Student: The target is D-ribose pyranase from Eubacteriales: MTVKKTGILNKHLAGELAALGHTDAIVIADAGLPIPAGSNVVDLALVGGIPSFTDTLEAVLNEIIVEKFELFAPMREANPAMYKTVTGMMPKQDFCLSEPEKFIDAVRSAKVVVRTAECTPCCNIILYSASGVEEMCRPLEVSFPM

The starting design is a 68-residue minibinder: DYDHIRMINDDDEVLIIWFDGDEISLARGKIKKGYASISDEDYEKITEEEKKEIVKYAKENGFTIKYH

Modelled complex:
């Protein structure tokens, strides 16, 4: 039982997502991605398959506004079901397929790397956060009877 | 050549046409809470004629069309 109604319960992940600024990158990785030394890693992997890539991606997308994304290019050929799923989950955002060397270089610059326990091949994505200032800055809707 | 076509209107309604060899398929969805609940299992096979009709419908109904 948690005191939160919804959303991410993992303290490290929730904190990292709250700290993201415009253009900051967050990586969601499968269990096997070689994560560069010195990276800020949130390791969620419990046992194989838990949490999955898609459950983790869904939880993150419920928390942040994504401007664009990069997919680990081998996903297209090695995991076409996941390629169709991810591009369907984020239909508004532009994206590119990044070859492994370029992808890993981009991971080095990521603000946070979230390691999942995804066991299907090549499930790695870089999400680029957008500014959400207008969505968070809501008009005051109160009346003052005087 | 395109892997897929994404079509989205101002009401966040989503149509995606996927090309997989000679097969063409369509998924429908809507963006809610920052993402669409569309997975690989939501795609239905369509004909080339149906694809043309869907793209025409999208153009006539305010969808922005992007090719990938």
């Amino acid at each position: 039982m948690t005191v939160k109604k919804t959303g991410i319960l993992n303290k490290h992940l929730a904190g990292e997502l709250a700290a993201l600024g415009h253009t900051d990158a967050i990586v969601i990785a499968d269990a096997g991605l070689p994560i560069p030394a010195g990276s800020n890693v949130v390791d969620l992997a419990l046992v194989g398959g838990i949490p999955s890539f898609t459950d983790t991606l869904e939880a993150v997308l419920n928390e942040i506004i994504v401007e664009k994304f990069e997919l680990f290019a081998p996903m297209r050929e090695a995991n076409p079901a996941m390629y169709k799923t991810v591009t369907g989950m984020m239909p508004k955002q532009d994206f590119c397929l990044s070859e492994p060397e370029k992808f890993i270089d981009a991971v080095r610059s990521a603000k946070v790397v979230v390691r999942t326990a995804e066991c299907t091949p090549c499930c790695n994505i870089i999400l680029y956060s957008a500014s959400g200032v207008e969505e968070m800055c809501r008009p005051l809707e109160v009346s003052f009877p005087m | 050549d395109y892997d897929h076509i994404r079509m989205i209107n101002d009401d966040d309604e989503v149509l995606i046409i996927w090309f997989d060899g000679d097969e063409i398929s369509l998924a429908r969805g809507k963006i809610k809470k920052g993402y669409a609940s569309i997975s690989d299992e939501d795609y239905e096979k369509i004909t080339e004629e149906e694809k043309k009709e869907i793209v025409k419908y999208a153009k006539e109904n305010g969808f922005t069309i992007k090719y990938h």

How does it sit?

Tutor: All structures and outcomes here are computed, not measured. The binder's strands cover the target's Pro91 to Phe95 stretch, with salt bridges from binder Asp3, Asp12 and Lys66 to target Arg76, Lys92 and Asp94, respectively. A binder loop carrying Tyr35 lies against target helices. Each design mutates the template, the best binder so far.

Student: What does Ile8→Val/His68→Arg do?

Tutor: It is predicted to improve binding, and becomes the template. The smaller Val8 still rests on target Pro91 and Lys92. Arg68 keeps histidine's contact with target Phe95 and adds a hydrogen bond to its backbone. Either mutation could be responsible.

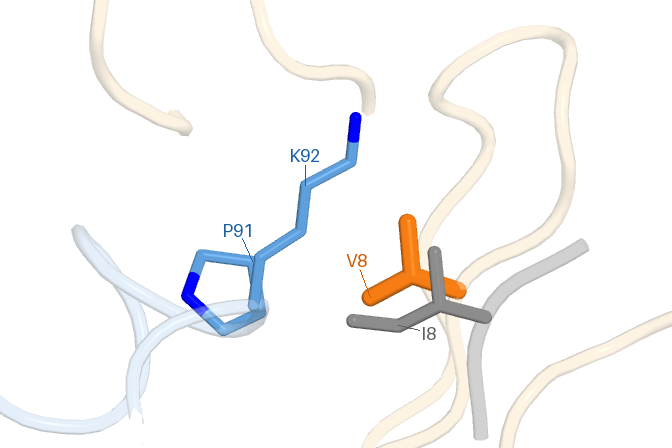
Binder Ile8→Val beside target Pro91 and Lys92, with the old side chain gray, the new one orange and target residues blue. These views use one predicted model apiece and draw its polar contacts as dashes; the text goes by what most predictions agree on, which may be fewer bonds.

Student: And Arg6→Asn/Gly34→Gln?

Tutor: That is expected to hurt badly. In the binder's first strand, Arg6 hydrogen-bonds to the backbone of target Met90 and Gln93 and lies against Phe95. The shorter asparagine reaches only Pro91. Gln34 adds contact with target Leu61 and Ile65, but contact need not mean a good fit.

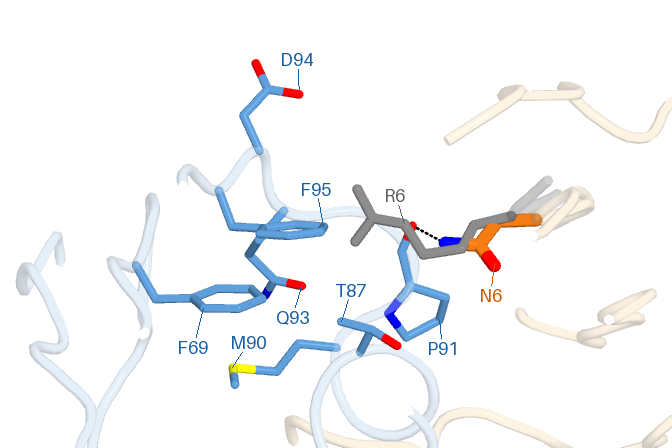
Binder Arg6→Asn near target Met90, Pro91, Gln93 and Phe95.

Student: What about Tyr35→Lys/Tyr43→Ile?

Tutor: The pair is computed to be strongly unfavorable. Lys35 hydrogen-bonds to target Asn62 but gives up tyrosine's hydrogen bond to Glu58 and contact with Met89. Ile43 still touches target Lys84. Losing broad aromatic surfaces may be the cost.

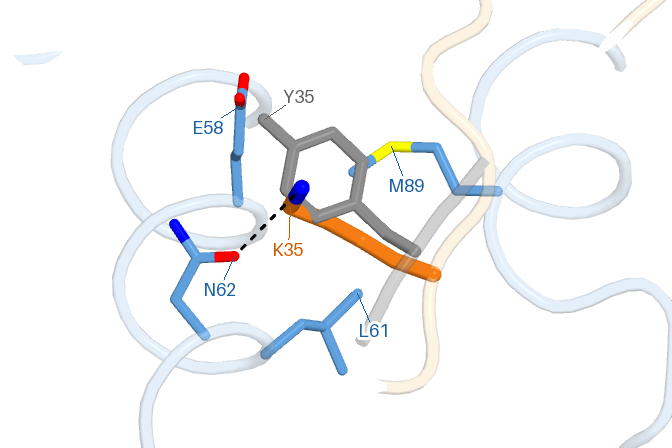
Binder Tyr35→Lys among target Glu58, Leu61, Asn62 and Met89.

Student: Ile16→Leu/Gly34→Gln?

Tutor: Predicted binding is greatly impaired. Leu16 meets target Gly88 just as isoleucine does, while Gln34 again presses on target Leu61 and Ile65. The binder loop may need glycine's flexibility, though leucine could also suit its strand less well.

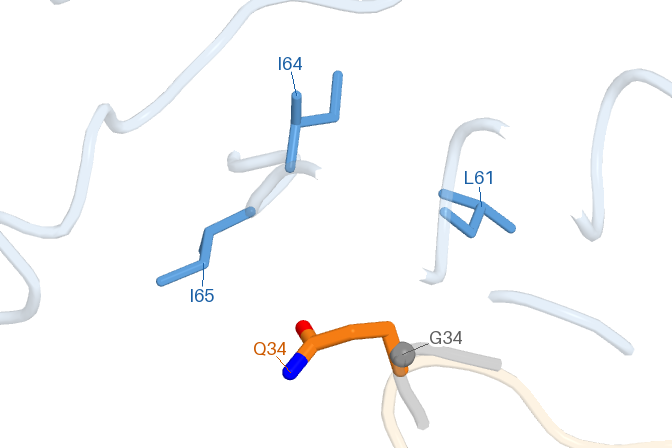
Binder Gly34→Gln near target Leu61, Ile64 and Ile65.

Student: How does Ile31→Arg/Tyr43→Phe fare?

Tutor: It is expected to hurt. Arg31 keeps isoleucine's contacts with target Pro91 and Lys92 but brings a positive charge near that lysine, and binder Asp12 loses its salt bridge there. Repulsion is plausible. Phe43, lacking tyrosine's hydroxyl, stays on target Lys84.

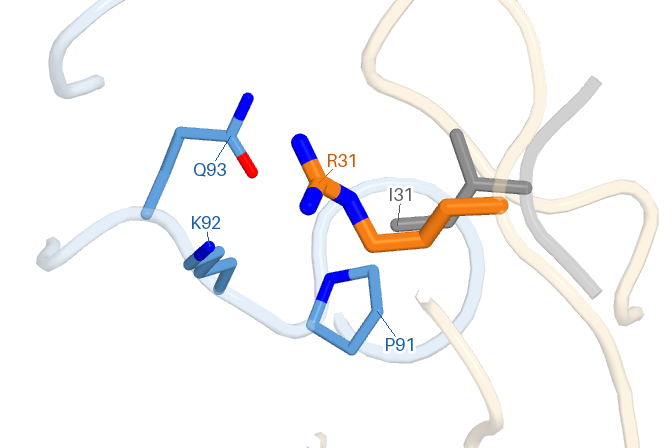
Binder Ile31→Arg beside target Pro91, Lys92 and Gln93.

Student: And Ile38→Asn/Asp40→Met?

Tutor: This design is computed to be very unfavorable. Asn38 gains a hydrogen bond to the backbone of target Gly88, while Met40 loses aspartate's backbone bond to target Thr85. A polar side chain may be a poor cover for the helix surface at Gly88.

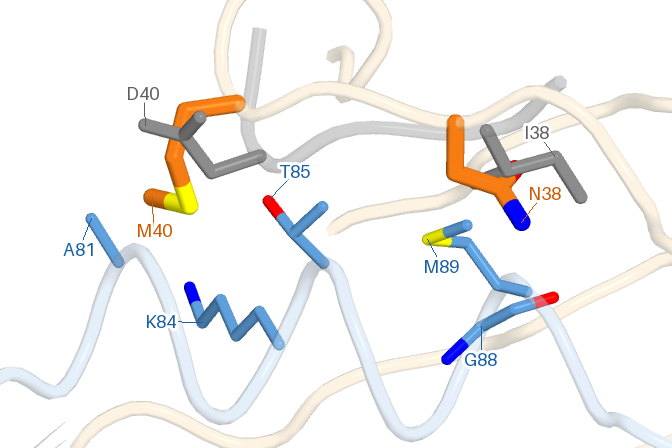
Binder Ile38→Asn/Asp40→Met near target Ala81, Lys84, Thr85 and Gly88.

Student: What about Ile16→Val/Ile38→Phe?

Tutor: These are expected to help, and both enter the template. Val16 withdraws from target Gly88, while Phe38 takes isoleucine's place against it. Glycine leaves the helix backbone exposed, which may suit a flat ring. Binder Asp40 loses its target contacts, so those appear dispensable.

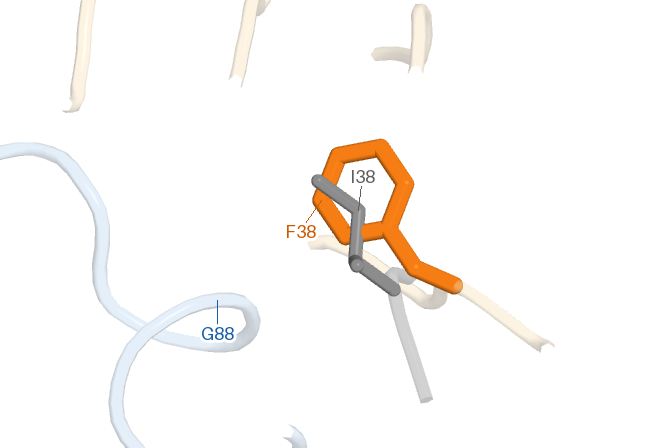
Binder Ile38→Phe against target Gly88.

Student: Lys33→Asn/Tyr35→Trp?

Tutor: Predicted binding is essentially unchanged, so the template stays. Trp35 preserves tyrosine's contacts with target Glu58, Leu61 and Met89 and adds a hydrogen bond to Asn62. Binder position 33 only grazes the target either way. Another large aromatic seems acceptable at 35.

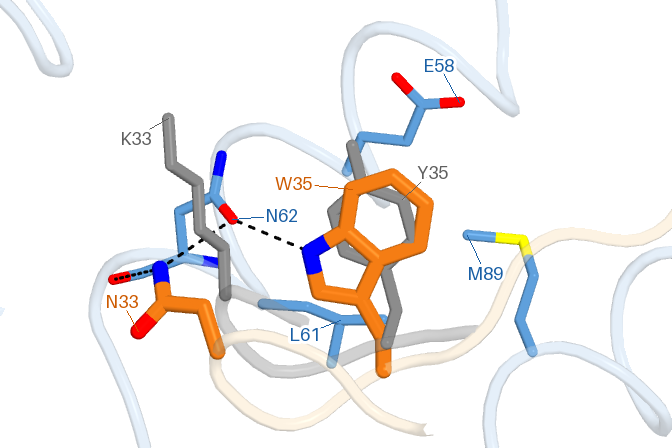
Binder Lys33→Asn/Tyr35→Trp near target Glu58, Leu61, Asn62 and Met89.

Student: What happens with Gly34→Arg/Ala36→Tyr?

Tutor: They are predicted to impair binding sharply. Arg34 gains a salt bridge to target Glu135 and a hydrogen bond to the Asn62 backbone, and Tyr36 retains alanine's backbone bond to target Met89. These contacts don't explain the decline; the extra bulk may strain the loop.

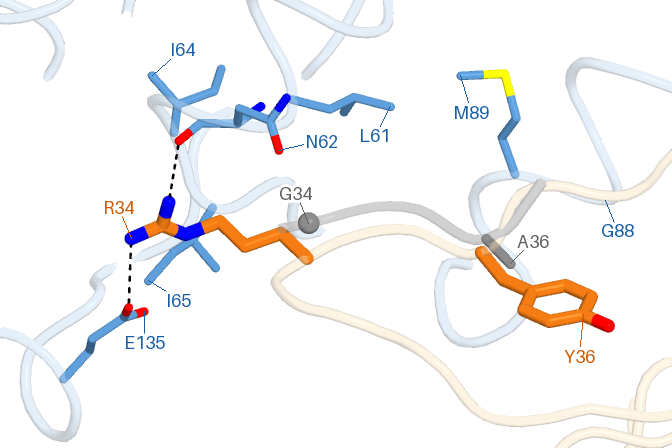
Binder Gly34→Arg/Ala36→Tyr near target Asn62, Ile65, Met89 and Glu135.

Student: And Gly34→Gln/Lys56→Glu?

Tutor: That is expected to hurt severely. Gln34 merely brushes target Leu61, Ile64 and Ile65. Position 56, on the binder's helix, makes no lasting target contact before or after. Suspicion therefore falls on losing glycine, although the charge reversal could matter.

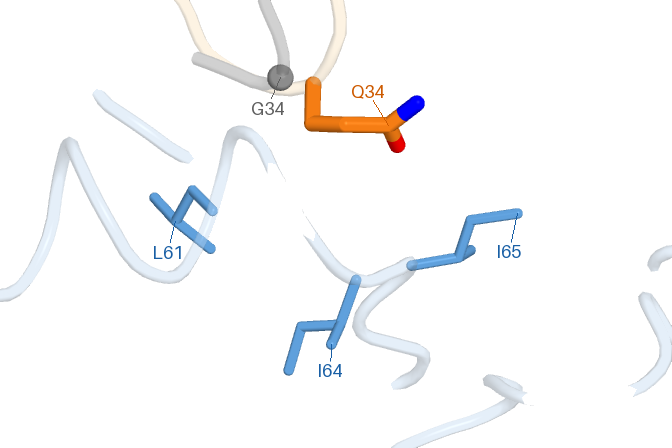
Binder Gly34→Gln beside target Leu61, Ile64 and Ile65.

Student: How about Asp3→Phe/Val8→Trp?

Tutor: The computed effect is highly unfavorable. Phe3 cannot make aspartate's salt bridge to target Arg76 or hydrogen bond to Tyr83. Trp8 meets the same target residues as valine, Pro91 and Lys92, while binder Lys66 loses contact with Lys92 and Gln93, perhaps through crowding.

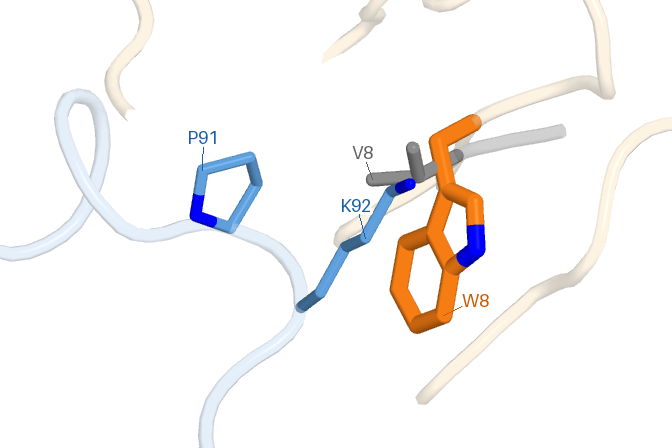
Binder Val8→Trp beside target Pro91 and Lys92.

Student: Gly34→Ala/Lys66→Phe?

Tutor: Binding is predicted to be greatly impaired. Phe66 stays on target Lys92 but forfeits lysine's salt bridge to Asp94. The binder shifts, and its Arg68 pairs with that aspartate instead. Ala34 now touches target Leu61, so even this small addition may contribute.

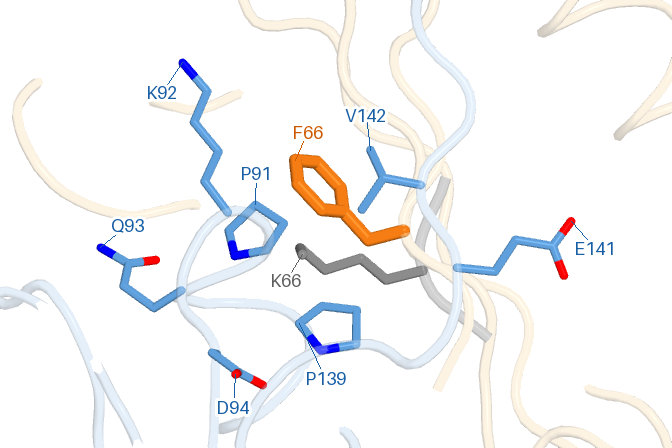
Binder Lys66→Phe near target Lys92, Gln93 and Asp94.

Student: What does Lys33→Ala/Tyr43→Leu do?

Tutor: It is expected to hurt. Ala33, like lysine, hardly reaches target Leu61 and Asn62. Leu43 largely loses tyrosine's contact with target Lys84, and binder Trp18 leaves target Tyr83 while hydrogen-bonding to Thr87. Tyrosine may help organize this patch.

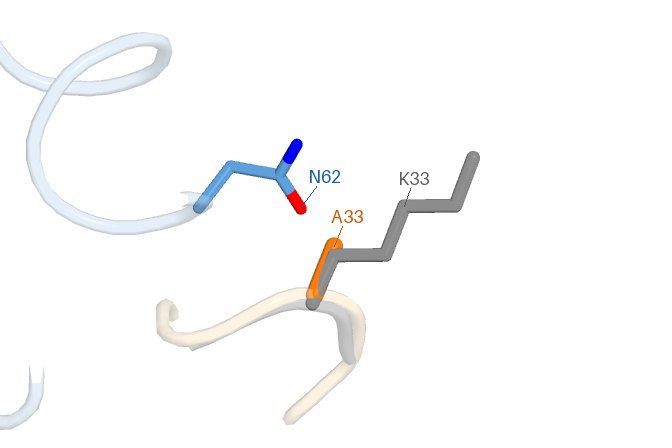
Binder Lys33→Ala near target Asn62.

Student: And Arg6→Glu/Tyr35→His?

Tutor: Together they are computed to be strongly unfavorable. Glu6 keeps only target Pro91, losing Phe95 and the backbone bonds to Met90 and Gln93; unlike arginine, it cannot donate hydrogen bonds to carbonyls. His35 retains tyrosine's contacts and bonds to target Asn62, making position 6 the likelier cause.

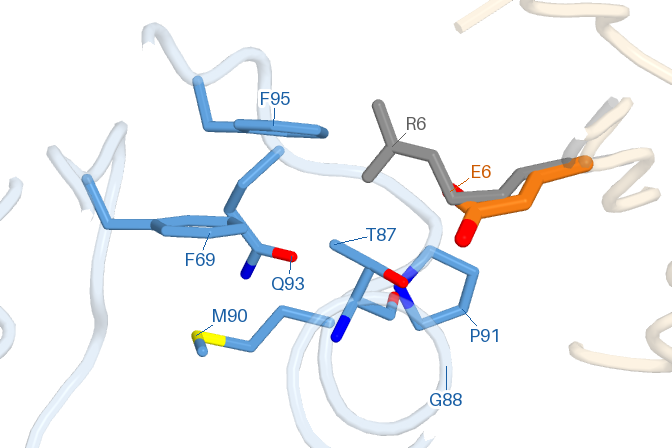
Binder Arg6→Glu near target Met90, Pro91, Gln93 and Phe95.

Student: What about Asp12→Tyr/Tyr35→Val?

Tutor: They are predicted to impair binding heavily. In the binder's second strand, Tyr12 gives up the salt bridge to target Lys92. Val35 still touches target Glu58, Leu61 and Met89, but offers less surface than tyrosine. Both losses may count.

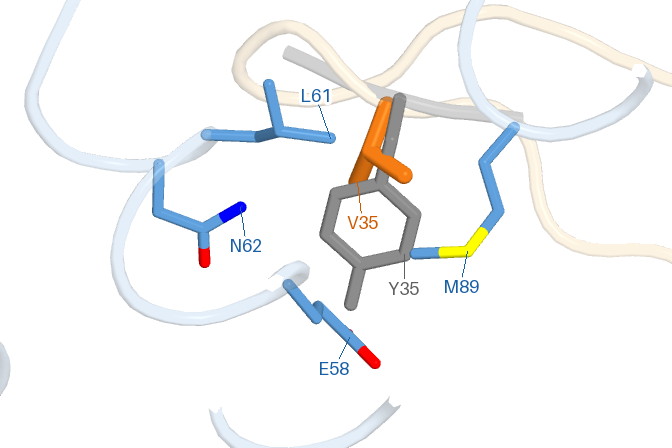
Binder Tyr35→Val among target Glu58, Leu61, Asn62 and Met89.

Student: Ile31→Phe/Arg68→Val?

Tutor: This is expected to hurt greatly. In the template, Ile31 rests on target Pro91 and Lys92, and Arg68 on target Phe95. The mutant has no reliable predicted placement, so its contacts cannot tell us why.

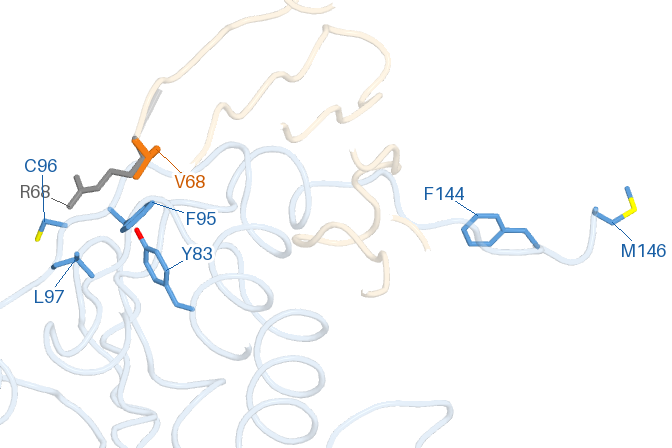
Binder Arg68→Val near target Phe95, Cys96 and Leu97.

Student: How does Lys59→Glu/Arg68→Asn fare?

Tutor: It is computed to be about neutral, and the template stands. Binder position 59 stays clear of the target, and Asn68 keeps arginine's contact with target Phe95. A positive charge seems unnecessary at this end of the binder.

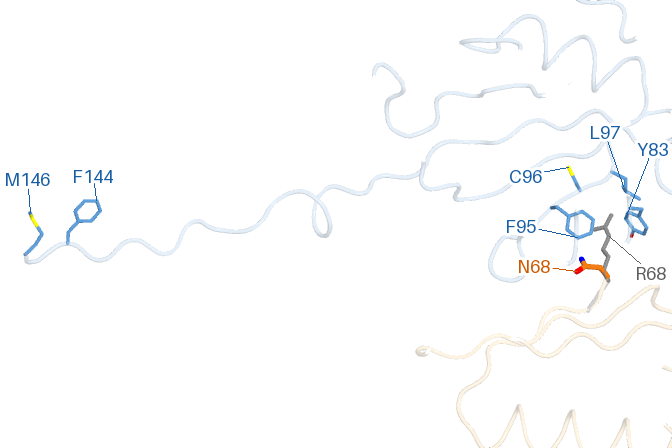
Binder Arg68→Asn near target Phe95, Cys96 and Leu97.

Student: And Asp3→Ala/Gly34→Leu?

Tutor: The prediction is very unfavorable, with no dependable placement to inspect. Alanine removes the carboxylate that engages target Arg76 and Tyr83, and leucine adds bulk where glycine skims target Leu61 and Met89. Either could be responsible.

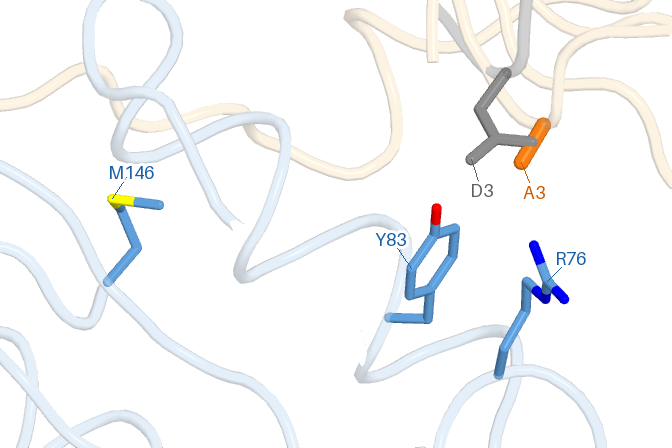
Binder Asp3→Ala near target Arg76 and Tyr83.

Student: Which design is best overall?

Tutor: The template carrying Ile8→Val/Ile16→Val/Ile38→Phe/His68→Arg, with a confidently modelled interface and far better predicted binding than the start: DYDHIRMVNDDDEVLVIWFDGDEISLARGKIKKGYASFSDEDYEKITEEEKKEIVKYAKENGFTIKYR

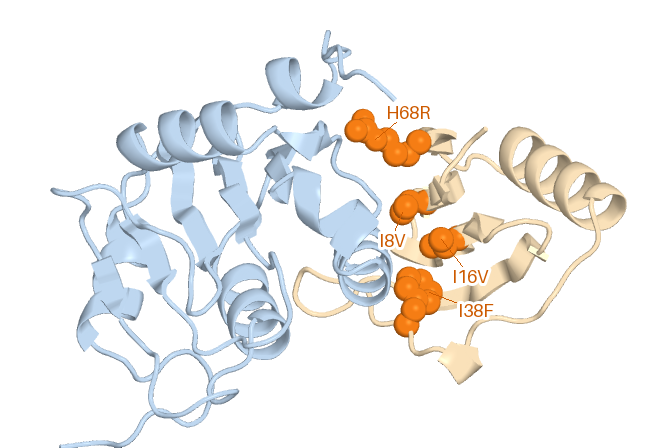
The final complex, with the target pale blue, the binder pale orange and side chains differing from the start as orange spheres.

Student: What does this target want from a binder?

Tutor: Mutations came in pairs, so individual preferences are inferences. The predictions favor complementary charges: binder Asp3 for target Arg76, Asp12 for Lys92 and Lys66 for Asp94. They also favor arginine at binder position 6, long enough to bond with the target's loop backbone and lie on Phe95.

Around target Pro91, they favor compact nonpolar residues, namely binder Val8, Val14, Ile31 and Ala36, the last also bonding to the Met89 backbone. Over the target helices, they favor aromatics: tyrosine or tryptophan at binder 35, Phe38 on target Gly88 with Val16 alongside, and Trp18 and Tyr43 on target Lys84. Binder position 68 accepts arginine or asparagine against target Phe95.

The predictions argue against replacing binder Gly34, putting a positive charge at 31 beside target Lys92, or trading salt bridges for bulk. Above all, they favor keeping these anchors, since designs that add hydrogen bonds while disturbing them still fare worse.